User: The target is restriction endonuclease subunit S from Pseudomonadota, possibly just one domain of it.

Target sequence: LEERTNSAAMTYIVLSTLENFPIPIPCPDNPEKSLAIQSEIVRILDKFTAHTAELTAELTMRKKQYNYYRDQLLSFDEEQEKPIYLEKLLDGVEVEWKMLGEVIHSLKTGLNPRQNFSLNTLDAQGYYVTVREIQNGKVVFLDKTDRVNDRALKIINGRSNLEAGDILFSGTGTVGRIAVIEENPINWNIKEGVYTIKPIKEKIAPRFLSYLLQSSKIVKDYSKKIVGNPVISLPMGDLKKLLIPIPCPGNPEKSLAIQSEIVRILDKFDTLTNSITEGLPREIELRQKQYEYYRDLLFSFPKPDSVTN

Starting minibinder: MDDEEIEEYKKKFEEFVKLYLELSGDQEFADEQLKVIDEFENLPEDKRSPKFILKSMSNLIDKMLPSLFKISS

Predicted structure:
């Protein structure tokens, strides 16, 4: 810690982890200095509030920008103007809107414990994935993720045979979280409320379908079919009927080449966007810790009228 | 921020500028942004913060993305 004196009345400590925000040292034996220090702390707290609000607004705006540009690259509606890049890529090919069920091998659920198995037994080493574990396009294992033993996993695997290229879609509770399975699972499987979509890879690339299912038009379309109260769900029958755009399906090689190029661009945007959205939350967390420190410091100062001669 | 954290963010900025160049062909603007990125190592101590780096990245996004996705009026 580095101590600095600012004006004749103030002494400060600068903490590198709090970045550019000095910490005033209390002076309870001098009421005039104590009030000056308290005023400085209030000023610093106001600054943190303004900075936190600015960073939160930036995060919100960046998420909206990404969603807007992602939707522009996935805009196959004939009546909408397309970005110049997408127009060049399509080069006049016909886009056909097909039901999801026409381009997938299957749509299945995972399995709930009920009478089938127990969670969190002493021998449980595998993971039981719910909507909670589907984050930012990936399956993540959390400290609070429920665990399953080998017997339970074998039972679940009998219902839900997950493999690389499968798409997980949360169908109940929080509808619409998506992850593409990158590697065949070794030690995890899914709850009944998570759906597995198995694309026909000769017709549609898994990551292309994943991006389409996140696009605003398609989210709007399936949201009309969400039912239930208090627990909402999207029935699998309605999900199978969902219309999705396939460029030139009569030429599968060209279709997949177009899909792959869109995926390549969107993957780059997703990577860059995740860099920003991960960095901004960490900056916000740092500012919140700084705010809490100065707030607690302010509450530790005695009031001038509480000081005896 | 230490030098390793700054270098990591420089790499992310460079990737974004390369994507912009690939999609737009605008070499002049891309070169200007690379110059800005090169100055990150020279930031004074009071500006070596995640806030400053992330705001610089956001400014690049604000300038680059609309031009890449120009939609005919």
């Amino acid at each position: 810690l580095e101590e600095r004196t600012n004006s004749a009345a103030m002494t400060y400590i600068v903490l590198s982890t709090l970045e550019n925000f000095p910490i005033p040292i209390p002076c309870p034996d001098n009421p005039e200095k104590s009030l000056a220090i308290q005023s400085e702390i209030v000023r610093i707290l106001d600054k943190f509030t303004a900075h936190t609000a600015e960073l939160t607004a930036e995060l919100t705006m960046r998420k909206k920008q990404y969603n807007y540009y992602r939707d522009q690259l996935l805009s196959f509606d004939e009546e909408q103007e397309k970005p110049i890049y997408l127009e060049k890529l399509l080069d006049g090919v016909e886009v056909e809107w097909k039901m999801l069920g026409e381009v997938i091998h299957s749509l299945k659920t995972g399995l709930n414990p009920r009478q089938n198995f127990s969670l969190n037994t002493l021998d449980a080493q595998g993971y039981y994935v719910t909507v909670r574990e589907i984050q930012n396009g990936k399956v993540v294992f959390l400290d609070k993720t429920d665990r399953v033993n080998d017997r339970a996993l074998k039972i679940i695997n009998g219902r839900s045979n997950l493999e690389a290229g499968d798409i997980l879609f949360s169908g109940t509770g929080t509808v619409g979280r998506i992850a593409v399975i990158e590697e065949n699972p070794i030690n995890w499987n899914i709850k009944e409320g998570v759906y597995t979509i198995k694309p026909i890879k000769e017709k549609i690339a898994p990551r292309f379908l994943s991006y389409l299912l996140q696009s605003s038009k398609i989210v709007k379309d399936y949201s009309k079919k969400i039912v239930g109260n208090p627990v909402i769900s999207l029935p699998m029958g309605d999900l199978k009927k969902l219309l999705i755009p396939i460029p030139c399906p009569g030429n599968p090689e060209k279709s997949l080449a177009i899909q792959s190029e869109i995926v390549r661009i969107l993957d780059k945007f997703d990577t860059l966007t995740n860099s920003i959205t991960e960095g901004l939350p960490r900056e916000i967390e740092l500012r919140q810790k700084q705010y809490e420190y100065y707030r607690d410091l302010l509450f530790s100062f005695p009031k001038p009228d509480s000081v005896t001669n | 921020m230490d030098d390793e954290e700054i270098e990591e963010y420089k790499k992310k900025f460079e990737e974004f500028v390369k994507l912009y160049l690939e999609l737009s062909g605008d070499q002049e603007f891309a070169d200007e942004q690379l110059k800005v990125i090169d100055e990150f190592e020279n930031l004074p101590e009071d500006k070596r913060s995640p806030k400053f780096i992330l705001k610089s990245m956001s400014n690049l996004i604000d300038k680059m993305l609309p031009s890449l996705f120009k939609i005919s009026s």

Advisor: Every structure and binding change here is a computed prediction, unconfirmed by measurement.

User: What does K51R do in the binder's third helix?

Advisor: It is predicted to be beneficial and becomes the working design. The starting binder has no reliable placement, whereas R51 rests against target H51 and forms a salt bridge with E54, despite the like-charged R287 nearby. Arginine's broad charged group may help settle the pose.

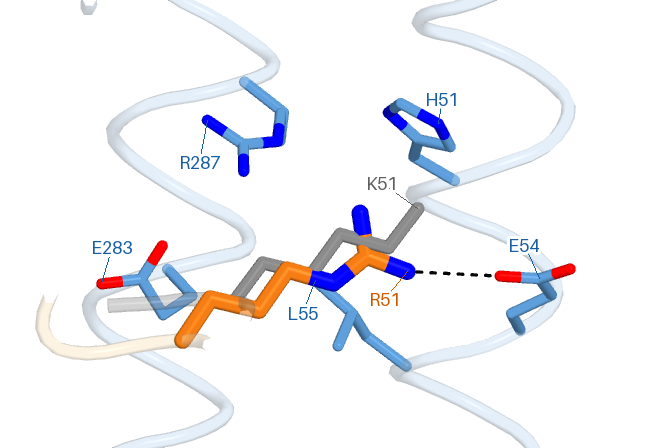
K51R near target H51, E54 and R287, with the old side chain gray, the new one orange and target residues blue. Dashes in these pictures mark polar contacts in a single prediction; only those that persist from model to model count as bonds in the text.

User: And E5L+K12Y+S58I?

Advisor: This mutant is favored by the calculation and carried forward. In helix 1, L5 trades a salt bridge with target R282 for packing against it, and Y12 lies against T271 and S275, replacing a hydrogen bond to S275. In helix 3, I58 exchanges hydrogen bonds to target E58 and R62 for contact with I276. Binder L54 and I61 gain contacts, while L23 and K70 lose some. Added nonpolar packing may help, but no single replacement can take credit.

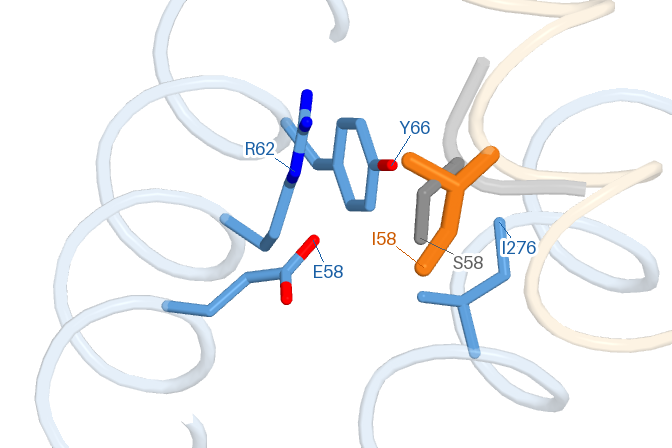
S58I with target E58, R62, Y66 and I276.

User: What about I61V, also in helix 3?

Advisor: A predicted gain, so it stays. Isoleucine touches target Y66, F269 and L272; valine keeps only Y66. Meanwhile, binder Y12 and E15 reach L272 and Y9 hydrogen-bonds to R282, though some other contacts lapse. The smaller side chain may let helix 1 seat differently.

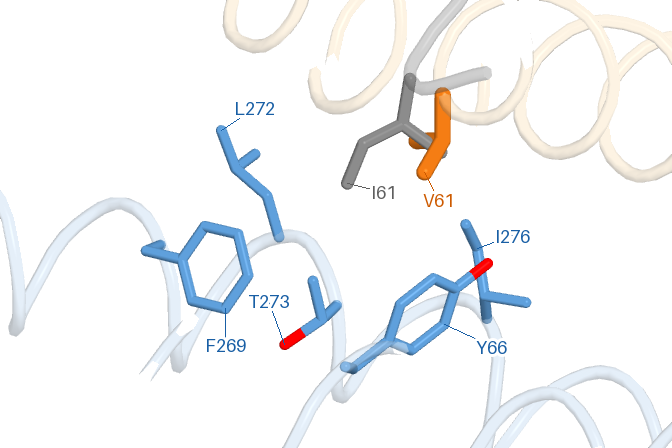
I61V with target Y66, F269 and L272.

User: How does L54E fare?

Advisor: It is strongly disfavored, and the model cannot place the mutant reliably. The working design keeps L54, which fits against target I276, G279 and L280. That nonpolar patch is probably a costly place to bury a charge.

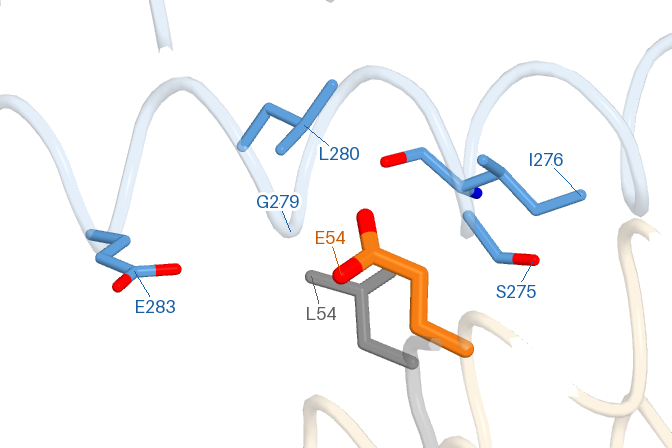
L54E with target I276, G279 and L280.

User: What happens with Y9E+R51Y+P66W?

Advisor: A large predicted loss, with no dependable pose. In the working design, Y9 hydrogen-bonds to target R282, R51 now leans on E283, and P66 only grazes Y69. Any of these replacements could be responsible, and none is kept.

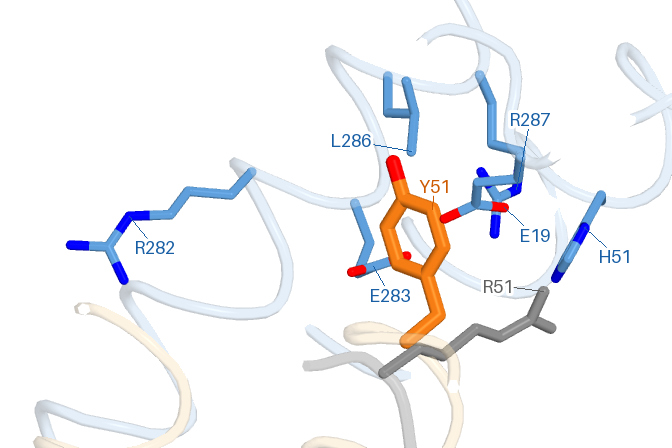
R51Y laid onto the earlier design's pose, near target E19, E283 and R287.

User: And L65G in helix 3?

Advisor: It is far less likely to bind, by the model, and is dropped. Binder L65 nestles against target Y66, Y69 and F269, whereas the glycine mutant has no settled position. Glycine removes that packing and tends to loosen helices, which this design apparently cannot absorb.

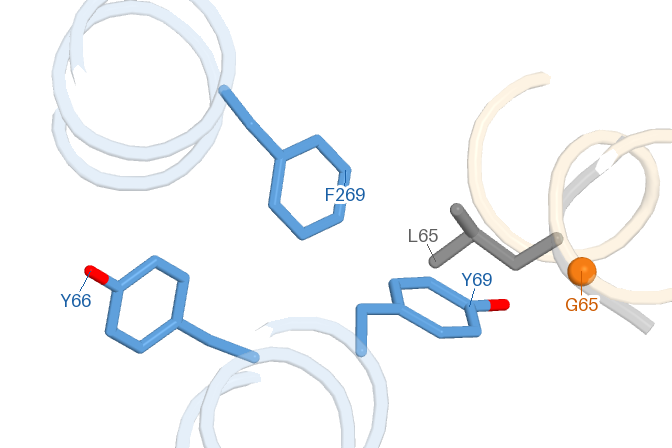
L65G with target Y66, Y69 and F269.

User: What about Y12F+D46N+M57H?

Advisor: The combination is predicted to be strongly deleterious, leaving no trustworthy pose. The working design retains Y12 against target L272 and S275, loop residue D46 brushing N20, and M57 against I276. Losing tyrosine's hydroxyl or putting polar histidine beside I276 might hurt, but the effects cannot be separated.

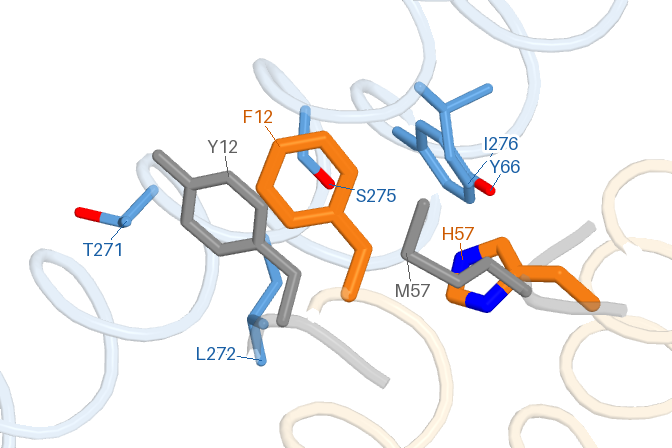
Y12F+M57H with target L272, S275 and I276.

User: And Y12E alone?

Advisor: The calculation heavily disfavors it, so Y12 stays. Glutamate touches target T271 and hydrogen-bonds to S275 but leaves L272. Binder M57 and V61 pick up L272, while E15 loses it and F16 loses T273 and I276. The aromatic ring seems to support helix 1's packing better than a polar contact does.

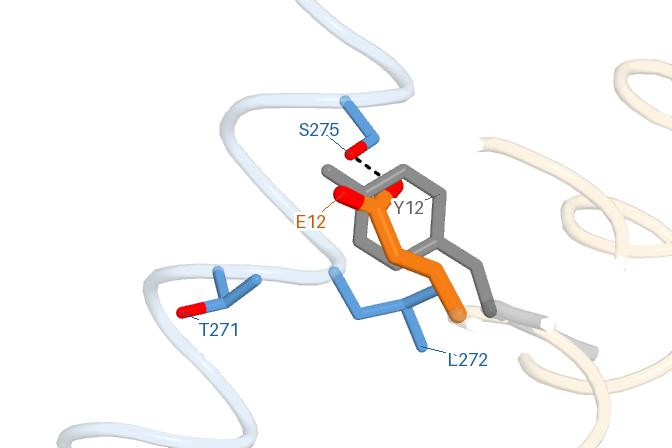
Y12E with target T271, L272 and S275.

User: What does E22Q do further along helix 1?

Advisor: It brings a large predicted loss and is discarded. Binder E22 forms salt bridges with target R264 and K268, despite sitting near E261. Glutamine manages only a hydrogen bond to R264, suggesting that the charge's attraction outweighs its repulsion.

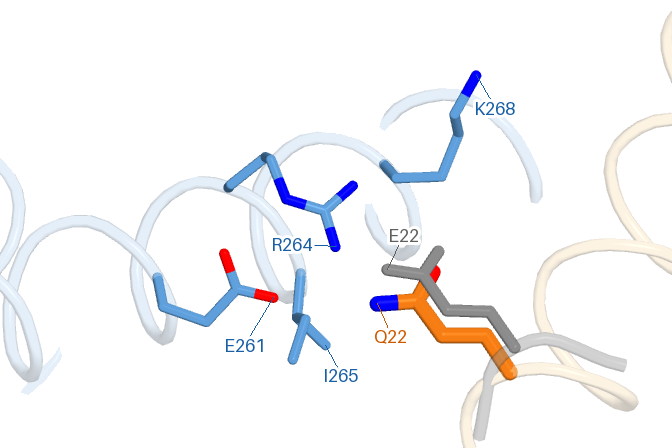
E22Q with target E261, R264 and K268.

User: How about F69L, late in helix 3?

Advisor: This mutant is more likely to bind, by the model, and becomes the working design. Both side chains contact target Y69, Q72, L73 and P83. Leucine may fit more comfortably, but the contacts alone do not explain the gain.

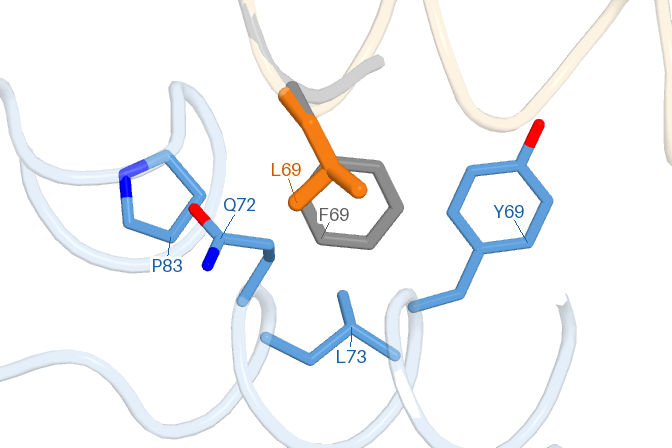
F69L with target Y69, Q72, L73 and P83.

User: And N42K+K47D+L65G?

Advisor: It is strongly disfavored and set aside. Binder positions 42, in helix 2, and 47, in a loop, make no lasting target contact either way. L65 now rests on target Y69, L73 and F269, while glycine just skims Y69. Binder Y9 also loses its hydrogen bond to R282. The result resembles L65G alone, though the charge changes may contribute.

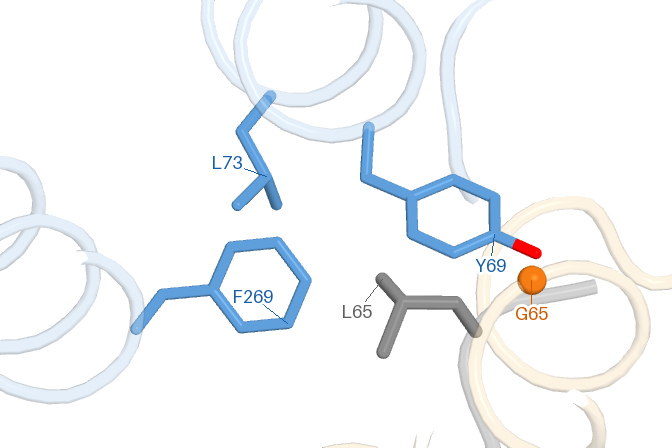
L65G with target Y69, L73 and F269.

User: What about S73N at the binder's tip?

Advisor: A large predicted loss, so serine remains. It has no persistent contact, and asparagine hardly reaches target E81. Binder L19 and L65 gain contacts, but L54 and M57 leave I276, and L68 loses its backbone hydrogen bond with I84. Those losses may matter, though their link to this replacement is unclear.

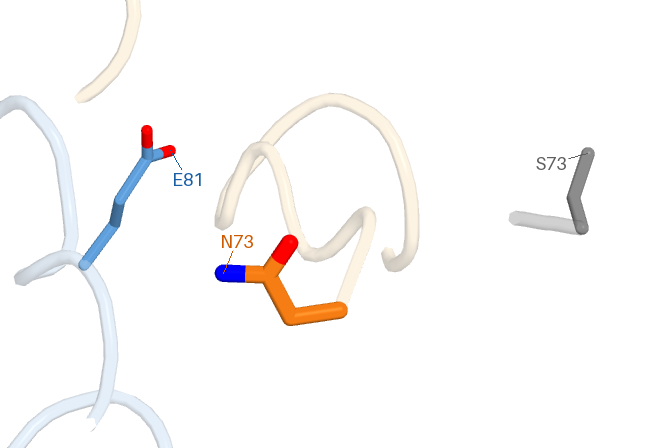
S73N near target E81, with the old binder laid onto the new pose.

User: How does L65G+S67D+L68V fare?

Advisor: It is predicted to be beneficial and is carried forward. G65 again gives up packing and only grazes target Y69. D67, like serine, brushes I84, and V68 preserves the backbone hydrogen bond to it. Binder L19 gains target F269 and I71 gains Y69, possibly compensating for the missing leucine. Glycine's effect evidently depends on its neighbors, and no replacement can be credited individually.

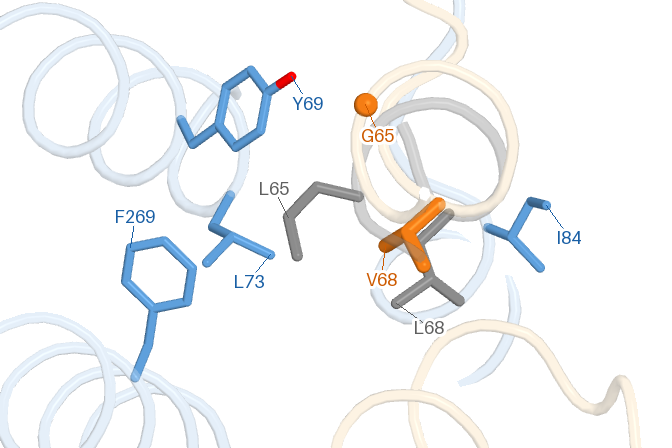
L68V+L65G with target Y69, L73, I84 and F269.

User: And Y9Q+R51W+L69M?

Advisor: The model finds it far less likely to bind and gives it no reliable pose. The working design keeps Y9 hydrogen-bonded to target R282, R51 in salt bridges with E19 and E283, and L69 against Y69, Q72 and L73. Tryptophan cannot form those salt bridges, a plausible but unisolated cause.

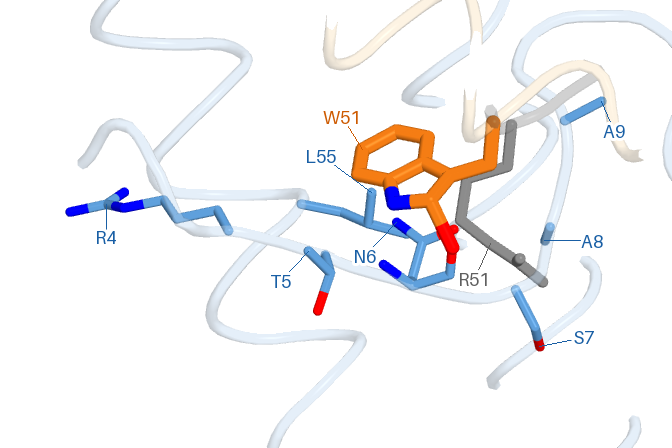
R51W with target R4 through A9 and L55.

User: What does E41N do in helix 2?

Advisor: It is predicted to be strongly deleterious and is dropped. Neither residue steadily contacts the target, yet binder Y9 loses R282, R51 stops packing against E283, and L54 loses G279. The effect appears indirect, perhaps because asparagine suits helices poorly.

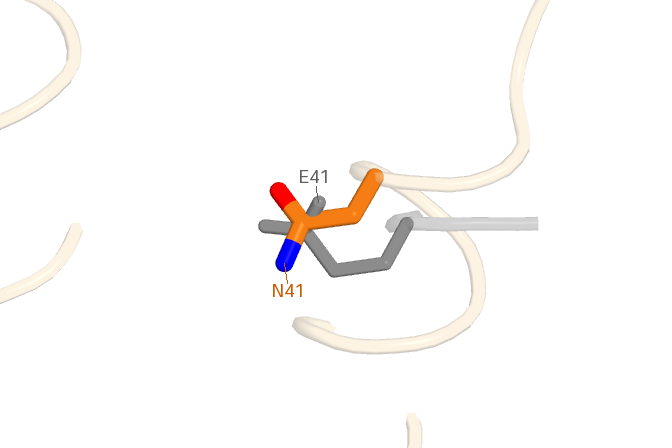
E41N, with no target residue close enough to draw.

User: And K18Y in helix 1?

Advisor: It is predicted to be roughly neutral, and the working design is unchanged. Neither side chain holds a target contact, which fits that result, although binder V68's backbone hydrogen bond with target I84 disappears.

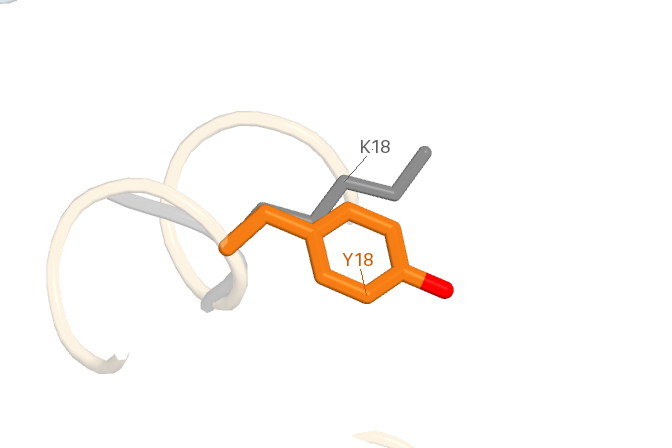
K18Y, with no target residue within drawing range.

User: Which design comes out best, and what does this target want?

Advisor: The best carries E5L+K12Y+K51R+S58I+I61V+L65G+S67D+L68V+F69L. It is strongly favored over the start and has a confidently predicted interface.

Final sequence: MDDELIEEYKKYFEEFVKLYLELSGDQEFADEQLKVIDEFENLPEDKRSPRFILKSMINLVDKMGPDVLKISS

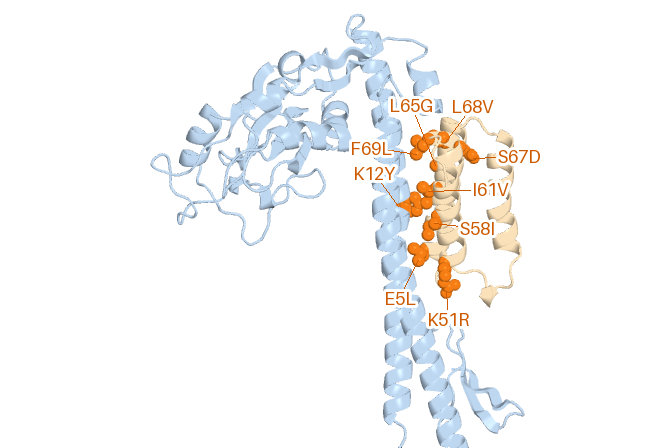
The final complex, with the target pale blue, the binder pale orange and side chains that differ from the start as orange spheres.

The predictions favor nonpolar packing from binder helices 1 and 3. F16, L19, L54, M57 and I58 cover the target helix bearing F269, L272, I276 and L280, with an aromatic Y12 alongside at S275. Moderately sized aliphatic residues suit binder positions 61 and 69, which meet target Y66, Y69 and L73.

Around this core, they favor an acid at binder position 22 facing target R264, and arginine at 51 facing E19 and E283. Binder Y9 hydrogen-bonds to target R282, and V68's backbone pairs with I84, though neither contact is tested on its own.

They argue against acids at binder positions 12 and 54, neutralizing E22, and glycine at 65 without the accompanying changes at 67 and 68. Even positions without steady contacts call for care, since asparagine at either 41 or 73 brings a large predicted loss.